# Reading a Helical Binder Against a DUF7282 Protein, Edit by Edit

The target is a DUF7282 domain-containing protein from Pseudomonadota. The binder is a small helical protein of 75 residues. Every structure and every outcome here comes from computation, not from a laboratory measurement, so whether any of these designs truly binds is unknown.

Target sequence: MKQNLKHTLLIVALTAGSSVYASEGPGLDVSAQKAGNEVTISSVKANASGFVVIHDSNTEGKPVVPSSIGHTMINAGHNSDVKVTLDHTVKVGEKLFVMLHEDTGKKGIYEFGPGSVNVDKPVVDEGHVVVKAFTINGMK

Starting binder sequence: GEEEGEEGFSQEERAAIVMAMIIVEYGPGELSKEEIRRFIRIIRRIIKNRKKKLTKRELRNARRALRKLEEKLAQ

Predicted starting complex, target first:
């Protein structure tokens, strides 16, 4: 046969390496929310199943803990548009916090609160609680 | 019962370490005096007996939280 092709063989390699392990740890994305009894957390990334928990703000503008005003379960990995029902109607001008909590007590039951902080505690990543502030700035 | 994990902390001790971080960052806020006394006792025990098992940040938070809890209790 003739010496093999003069043309350069273009090998198109599809890399399946788009997954990057530690590119980002657990995280929360949320924008300002409308008044009402429900908030939507745009993105929740979690290393394990757990809870997304909404905490009120105190007079210093910091999260009220261990009390909370709503929670819902989330799965390990990426969770999109997580809706959380609140125990009351929040109004324009309020500041709230979304916090990631473990599920280490009864599976699927959120047990963290006043007098009960040994299970389902806040997730810590790199020495910090996984938490994000957001505001209520619109009417439905 | 208490169960020691890889770092030798019970579930109660691990919760106190996380709560120390919260207290430093956000204040002792909604804790009752009974809870405050319990955390003071637990945190003091961790510092006295197990401080080498804590990271530097955890130890700093434990000490700072202890001061904040003691101040709150005195109010």
């Amino acid at each position: 046969m003739k010496q093999n092709l003069k043309h350069t063989l273009l090998i198109v390699a599809l890399t399946a390496g788009s997954s990057v392990y530690a590119s980002e740890g657990p995280g929360l994305d949320v924008s300002a929310q409308k008044a009402g009894n429900e908030v939507t957390i745009s993105s929740v990334k979690a290393n394990a199943s757990g809870f997304v928990v909404i905490h009120d703000s105190n007079t210093e503008g910091k999260p009220v803990v261990p009390s909370s005003i709503g929670h819902t379960m989330i799965n390990a990995g990426h969770n999109s548009d997580v809706k959380v029902t609140l125990d009351h109607t929040v109004k324009v001008g309020e500041k709230l916090f979304v916090m990631l909590h473990e599920d280490t007590g009864k599976k699927g039951i959120y047990e963290f609160g006043p007098g009960s902080v040994n299970v389902d505690k806040p997730v810590v990543d790199e020495g910090h609680v996984v938490v994000k502030a957001f505001t209520i700035n619109g009417m439905k | 019962g208490e169960e020691e994990g890889e770092e030798g902390f019970s579930q109660e001790e691990r919760a106190a370490i996380v709560m120390a971080m919260i207290i430093v960052e956000y204040g002792p806020g909604e804790l009752s005096k009974e809870e405050i006394r319990r955390f003071i006792r637990i945190i003091r025990r961790i510092i006295k007996n197990r401080k080498k098992k804590l990271t530097k940040r955890e130890l700093r938070n434990a000490r700072r939280a202890l001061r904040k809890l003691e101040e709150k209790l005195a109010q």

The starting design is modelled against a group of target loops, mostly through its helix 2. Binder Gln11 and Ala15 rest against target Asn118. Val18 and Met19 continue along the helix, covering Lys121, Pro122, Val124, Phe112 and Val117. Met21 lies over Val124, Gly127, His128 and Val129, while Ile22 meets Val65 and Pro122. Near the end of the helix, Tyr26 sits on Pro63, and the backbone of Glu25 hydrogen-bonds to Lys62. In the loop that follows, Glu30 touches Val64 and Leu31 touches Pro66. Helix 3 adds Glu35, whose side chain hydrogen-bonds to the backbone of Gly115, and Phe39, which lies on Val117. From helix 4, the Arg57 side chain hydrogen-bonds to the backbone of Glu126.

Each step below edits the running best, meaning the best design so far. An edit is carried forward only if it is predicted to improve on that design.

## Step 1: Tyr26 to Gln with Glu30 to Val

Tag the variant carrying Tyr26 to Gln (end of helix 2) and Glu30 to Val (the loop after it): better, worse or tie?

Result: Worse, and by a large margin, in the prediction. The starting design remains the running best. Before the edits, Tyr26 covers target Pro63 and Glu30 touches Val64. Afterwards the model no longer places the binder reliably, so no new contacts can be read. Replacing an aromatic ring with a polar amide beside a proline may be part of the problem, but the two edits are not separated.

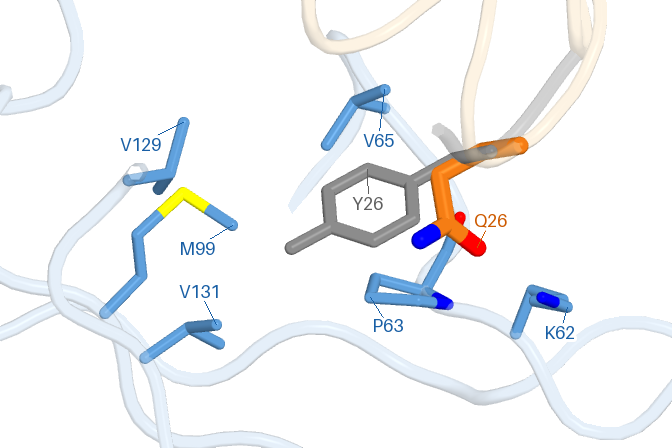
Close-up of Tyr26 to Gln, with the old side chain gray, the new one orange and target residues Lys62, Pro63, Val65, Met99, Val129 and Val131 blue. Throughout, dashed lines are the polar contacts of just the one model drawn; a bond that most other predictions lack is treated as absent in the text.

## Step 2: Gly29 to Glu

Weaker or stronger: the binder with Gly29 to Glu, in the loop between helices 2 and 3?

Result: Stronger, by a large predicted margin. The edit is carried forward. Neither the glycine nor the glutamate has a lasting contact with the target, so the contacts do not explain the gain.

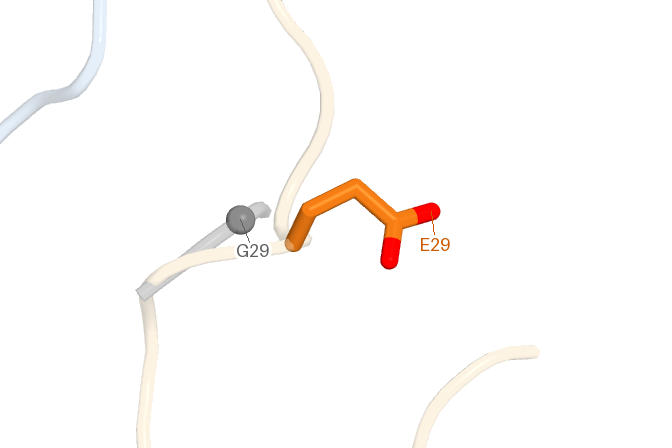
Close-up of Gly29 to Glu, where no target residue is near enough to be drawn.

## Step 3: Met21 to Ile with Tyr26 to Phe

What would you expect Met21 to Ile and Tyr26 to Phe, both on helix 2, to do to the strength of binding, if anything?

Result: Probably strengthen it, according to the prediction. Both edits join the running best. Met21 touches target Val124, Gly127 and His128, whereas Ile21 keeps only Val124. Tyr26 rests on Pro63 and Val65, whereas Phe26 keeps Pro63. Binder Glu29 also comes near target Glu60, a pairing of like charges. The contact list shrinks while the prediction improves, so it does not account for the gain, and the credit cannot be divided between the edits.

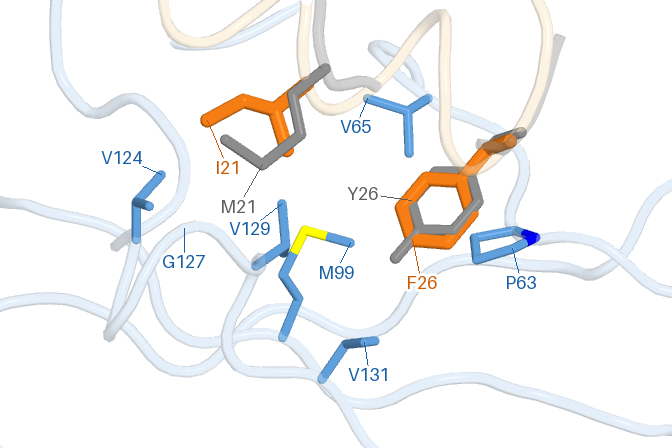
Close-up of Tyr26 to Phe and Met21 to Ile, with target residues Pro63, Val65, Met99, Val124, Gly127, Val129 and Val131.

## Step 4: Gly1 to Ser

Is the effect of Gly1 to Ser, at the very start of the chain, on affinity positive, negative or null?

Result: Null, or close to it, as predicted. The running best is unchanged. Neither residue has a stable contact with the target, which fits the lack of effect.

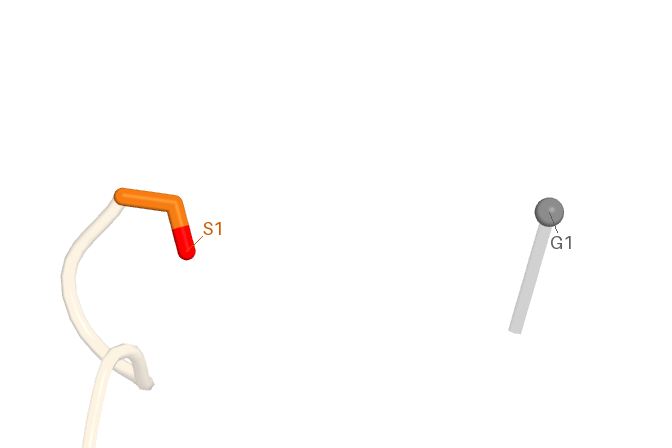
Close-up of Gly1 to Ser, with the old binder laid onto the new pose and no target residue near enough to be drawn.

## Step 5: Gln11 to Ser with Arg38 to Glu

Up, down or flat: binding after Gln11 to Ser on helix 2 and Arg38 to Glu on helix 3?

Result: Down, in the prediction, and the running best stays in place. Gln11 lies against target Asn118. The shorter Ser11 instead uses its side chain to hydrogen-bond to the Asn118 backbone. Arg38 only grazes Asn118, and Glu38 has no lasting contact. The new hydrogen bond evidently does not make up for whatever is lost, and which edit costs more is left open.

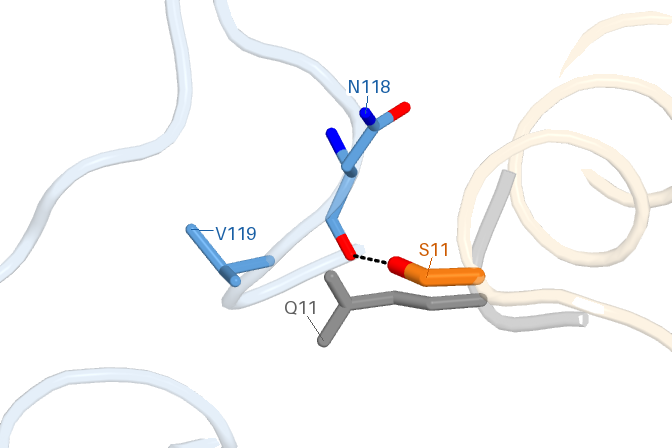
Close-up of Gln11 to Ser, with target residues Asn118 and Val119.

## Step 6: Glu2 to Asp

Tag the Glu2 to Asp variant, edited in helix 1: better, worse or tie?

Result: A tie, by prediction. The running best does not change. Both side chains are acidic and differ by little in length, and neither settles against the target, so little change is unsurprising.

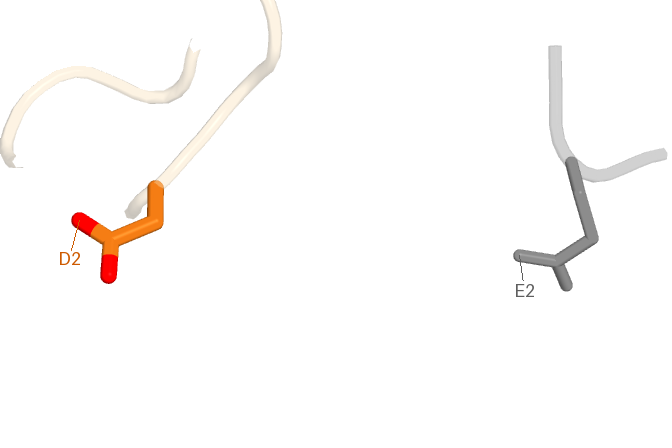
Close-up of Glu2 to Asp, with the old binder laid onto the new pose and no target residue near enough to be drawn.

## Step 7: Ser32 to Thr

Weaker or stronger: the binder with Ser32 to Thr, in the loop before helix 3?

Result: Weaker, in the prediction, so serine stays in the running best. Neither side chain makes a consistent contact with the target. The interface therefore offers no explanation for the loss, even though the edit adds only one methyl group.

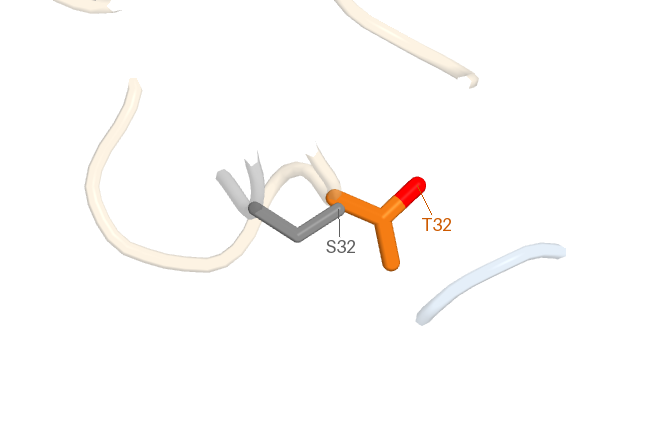
Close-up of Ser32 to Thr, where no target residue is near enough to be drawn.

## Step 8: Ile22 to Val

What would you expect Ile22 to Val, in the middle of the helix 2 contact surface, to do to the strength of binding?

Result: Probably strengthen it, the prediction says. Val22 enters the running best. Ile22 touches target Val65 and Pro122, while the smaller Val22 keeps Val65 alone. Elsewhere, binder Glu25 now meets His128 and Phe26 reaches Met99. One inference is that a smaller side chain here lets its neighbors sit closer to the target.

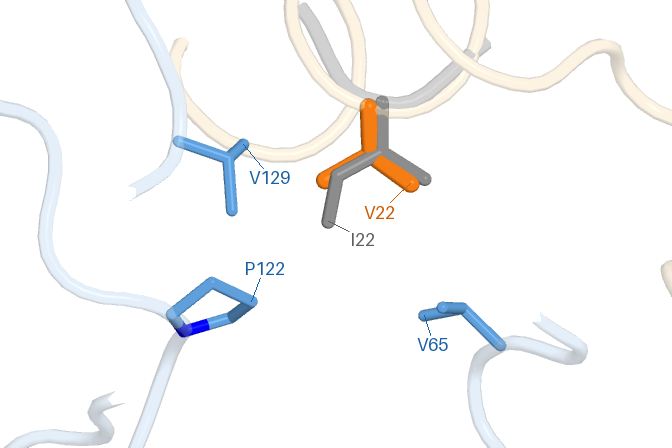
Close-up of Ile22 to Val, with target residues Val65, Pro122 and Val129.

## Step 9: Gly1 to Ser, on the newer background

Is the effect of Gly1 to Ser on affinity positive, negative or null now that the running best carries Val22?

Result: Null again, as far as the prediction can tell, and the running best is kept. As in step 4, residue 1 has no steady contact with the target before or after the edit.

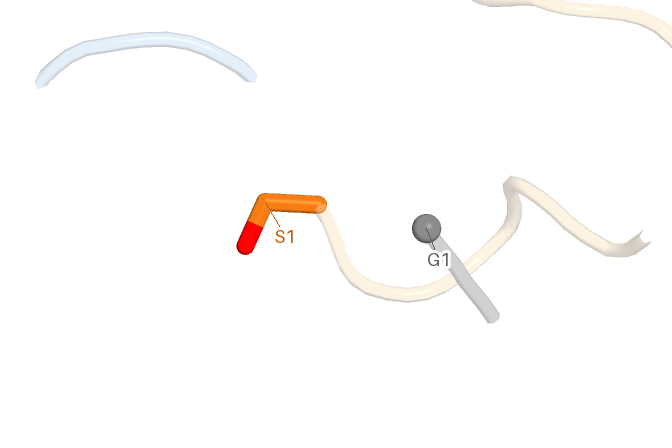
Close-up of Gly1 to Ser on the newer background, with the old binder laid onto the new pose and no target residue near enough to be drawn.

## Step 10: Glu2 to Asp, on the newer background

Up, down or flat: binding after Glu2 to Asp, tried again with Val22 in place?

Result: Flat, by prediction, so the running best stands. Residue 2 still has no lasting partner on the target. Binder Glu30 picks up a hydrogen bond to target Asn58, but this brings no visible benefit.

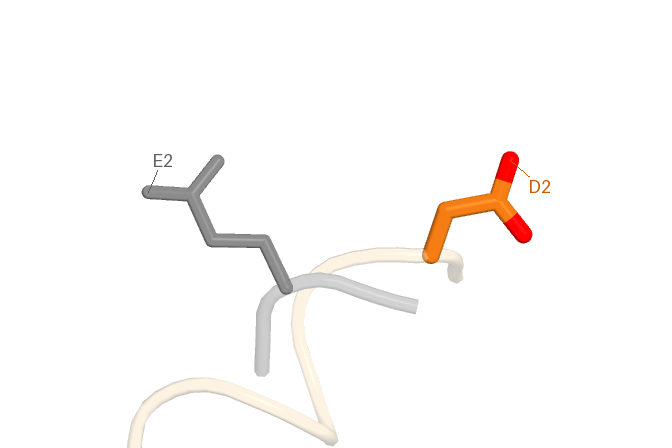
Close-up of Glu2 to Asp on the newer background, with the old binder laid onto the new pose and no target residue near enough to be drawn.

## Step 11: Glu35 to Thr

Tag the Glu35 to Thr variant, edited on helix 3: better, worse or tie?

Result: Worse, in the prediction. Glu35 stays in the running best. Its side chain hydrogen-bonds to the backbone of target Gly115, whereas Thr35 merely brushes Pro114. Threonine is shorter and uncharged, and the lost hydrogen bond is a likely reason for the drop.

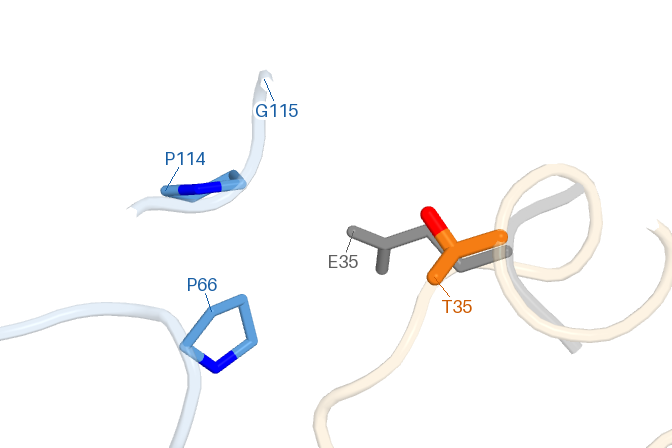
Close-up of Glu35 to Thr, with target residues Pro66, Pro114 and Gly115.

## Step 12: Glu29 to Arg

Weaker or stronger: the binder with Glu29 to Arg, at the loop position edited in step 2?

Result: Neither, according to the prediction, and the running best keeps Glu29. That glutamate sits near target Glu60, like charge facing like. Arg29 forms a salt bridge with Glu60, hydrogen-bonds to Thr59 and rests on Asn58, while binder Glu30 also hydrogen-bonds to Asn58. These contacts look favorable on paper, and they do not explain why the outcome is level.

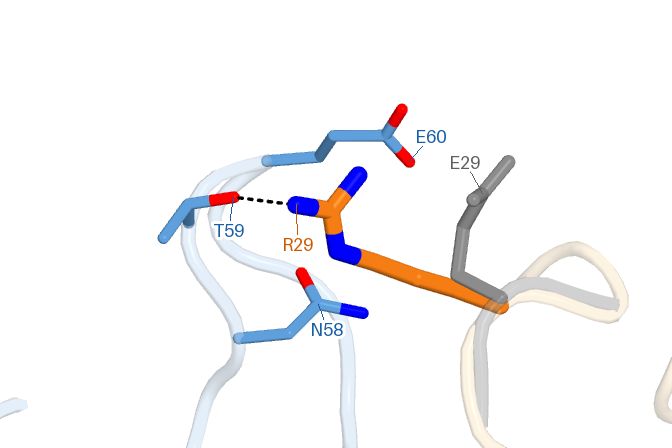
Close-up of Glu29 to Arg, with target residues Asn58, Thr59 and Glu60.

## Step 13: Leu31 to Lys with Arg38 to Lys

What would you expect Leu31 to Lys, in the loop, and Arg38 to Lys, on helix 3, to do to the strength of binding?

Result: Probably weaken it, and by a lot, in the prediction. The running best is unchanged. Leu31 lightly touches target Val65 and Pro66, while Lys31 reaches only Pro66. Arg38 loses its slight touch on Asn118. Glu35 also loses its hydrogen bond to Gly115, and Phe39 its contact with Val117. A charged lysine is a poor match for the nonpolar surface near residue 31, which may contribute, but the edits come as a pair.

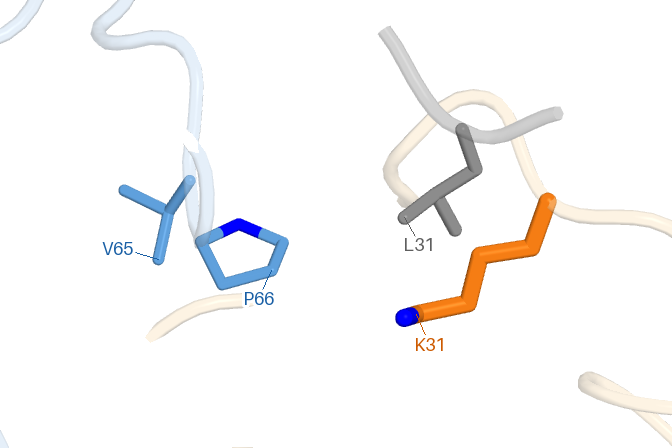
Close-up of Leu31 to Lys, with target residues Val65 and Pro66.

## Step 14: Arg38 to Lys

Is the effect of Arg38 to Lys, now made alone, on affinity positive, negative or null?

Result: Null, or nearly so, as predicted. The running best keeps Arg38. The light touch on target Asn118 disappears without a noticeable cost. This points to Leu31 to Lys, alone or in combination, as the source of the large loss in step 13.

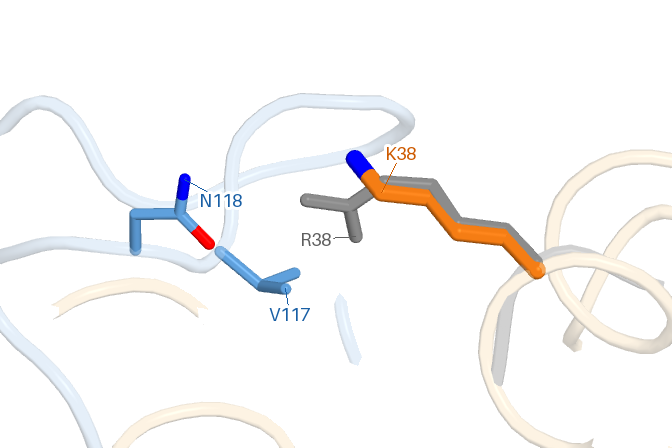
Close-up of Arg38 to Lys, with target residues Val117 and Asn118.

## Step 15: Arg38 to Asn

Up, down or flat: binding after Arg38 to Asn?

Result: Flat, in the prediction, with no change to the running best. Asn38 also gives up the slight contact with target Asn118. Since a charged and an uncharged replacement both come out level, that contact appears to matter little.

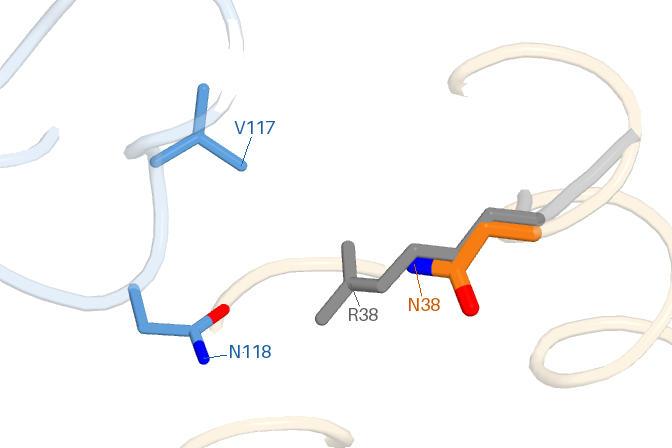
Close-up of Arg38 to Asn, with target residues Val117 and Asn118.

## Step 16: Gln11 to Asn with Phe26 to Leu

Tag the variant carrying Gln11 to Asn and Phe26 to Leu, both on helix 2: better, worse or tie?

Result: Worse, by a large predicted margin, so the running best stands. Gln11 rests on target Asn118, while the shorter Asn11 has no lasting contact. Phe26 spans Pro63, Met99, Val129 and Val131, while Leu26 keeps only Pro63. Val22 gains Pro122, but Arg57 loses its contact with Gly127. Leucine is nonpolar but lacks the aromatic ring, which may explain part of the loss. The share due to each edit is unknown.

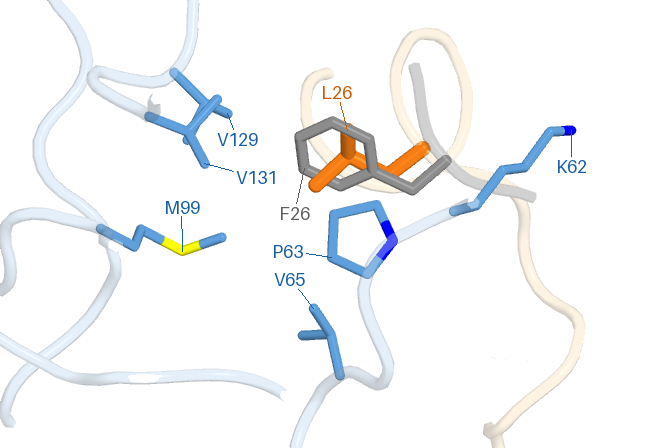
Close-up of Phe26 to Leu, with target residues Lys62, Pro63, Val65, Met99, Val129 and Val131.

## The final design

The overall best is the design from step 8, which carries Gly29 to Glu, Met21 to Ile, Tyr26 to Phe and Ile22 to Val. It is predicted to be far better than the start, and its modelled interface is a confident one.

Final binder sequence: GEEEGEEGFSQEERAAIVMAIVIVEFGPEELSKEEIRRFIRIIRRIIKNRKKKLTKRELRNARRALRKLEEKLAQ

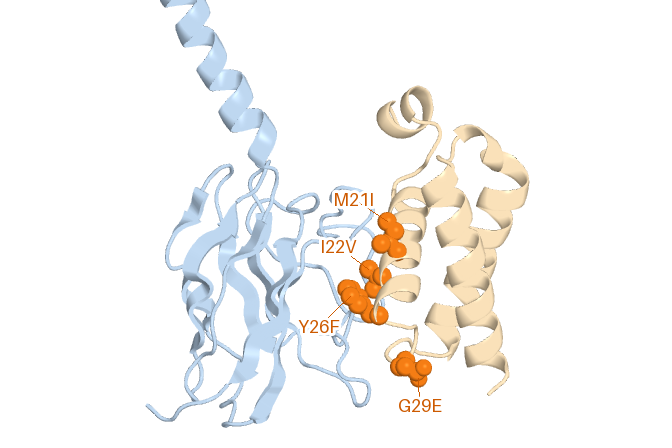
The whole final complex, with the target pale blue, the binder pale orange and the side chains that differ from the start shown as orange spheres.

## What this target wants from a binder

The predictions favor a mostly nonpolar helix 2 laid over the target's loops. Position 26 looks central: it favors an aromatic side chain, ideally Phe, over target Pro63, Met99, Val129 and Val131. Both Gln and Leu accompany large losses there, though each was tested with a second edit. Position 22 favors the smaller Val over Ile. Ile at 21 is acceptable beside Val124, but its own contribution was never isolated. Position 11 seems to favor Gln against Asn118, since the shorter Ser and Asn both appear in weakened pairs.

Around that helix, position 35 favors Glu, whose side chain can hydrogen-bond to the Gly115 backbone. Position 31 favors nonpolar Leu, and Lys is best avoided. In the same loop, Ser32 is better left alone, and position 29 favors Glu or Arg over Gly, for reasons the contacts do not reveal.

Positions 1 and 2 tolerate the small changes tried, and position 38 accepts Lys or Asn, while Glu there was tested only alongside another edit. Ala15, Val18, Met19, Phe39 and Arg57 also line the final interface, but they were never edited, so their importance is presumed from contact alone. A wider lesson is that added contacts do not guarantee a better prediction: Arg29 gains several and only draws level.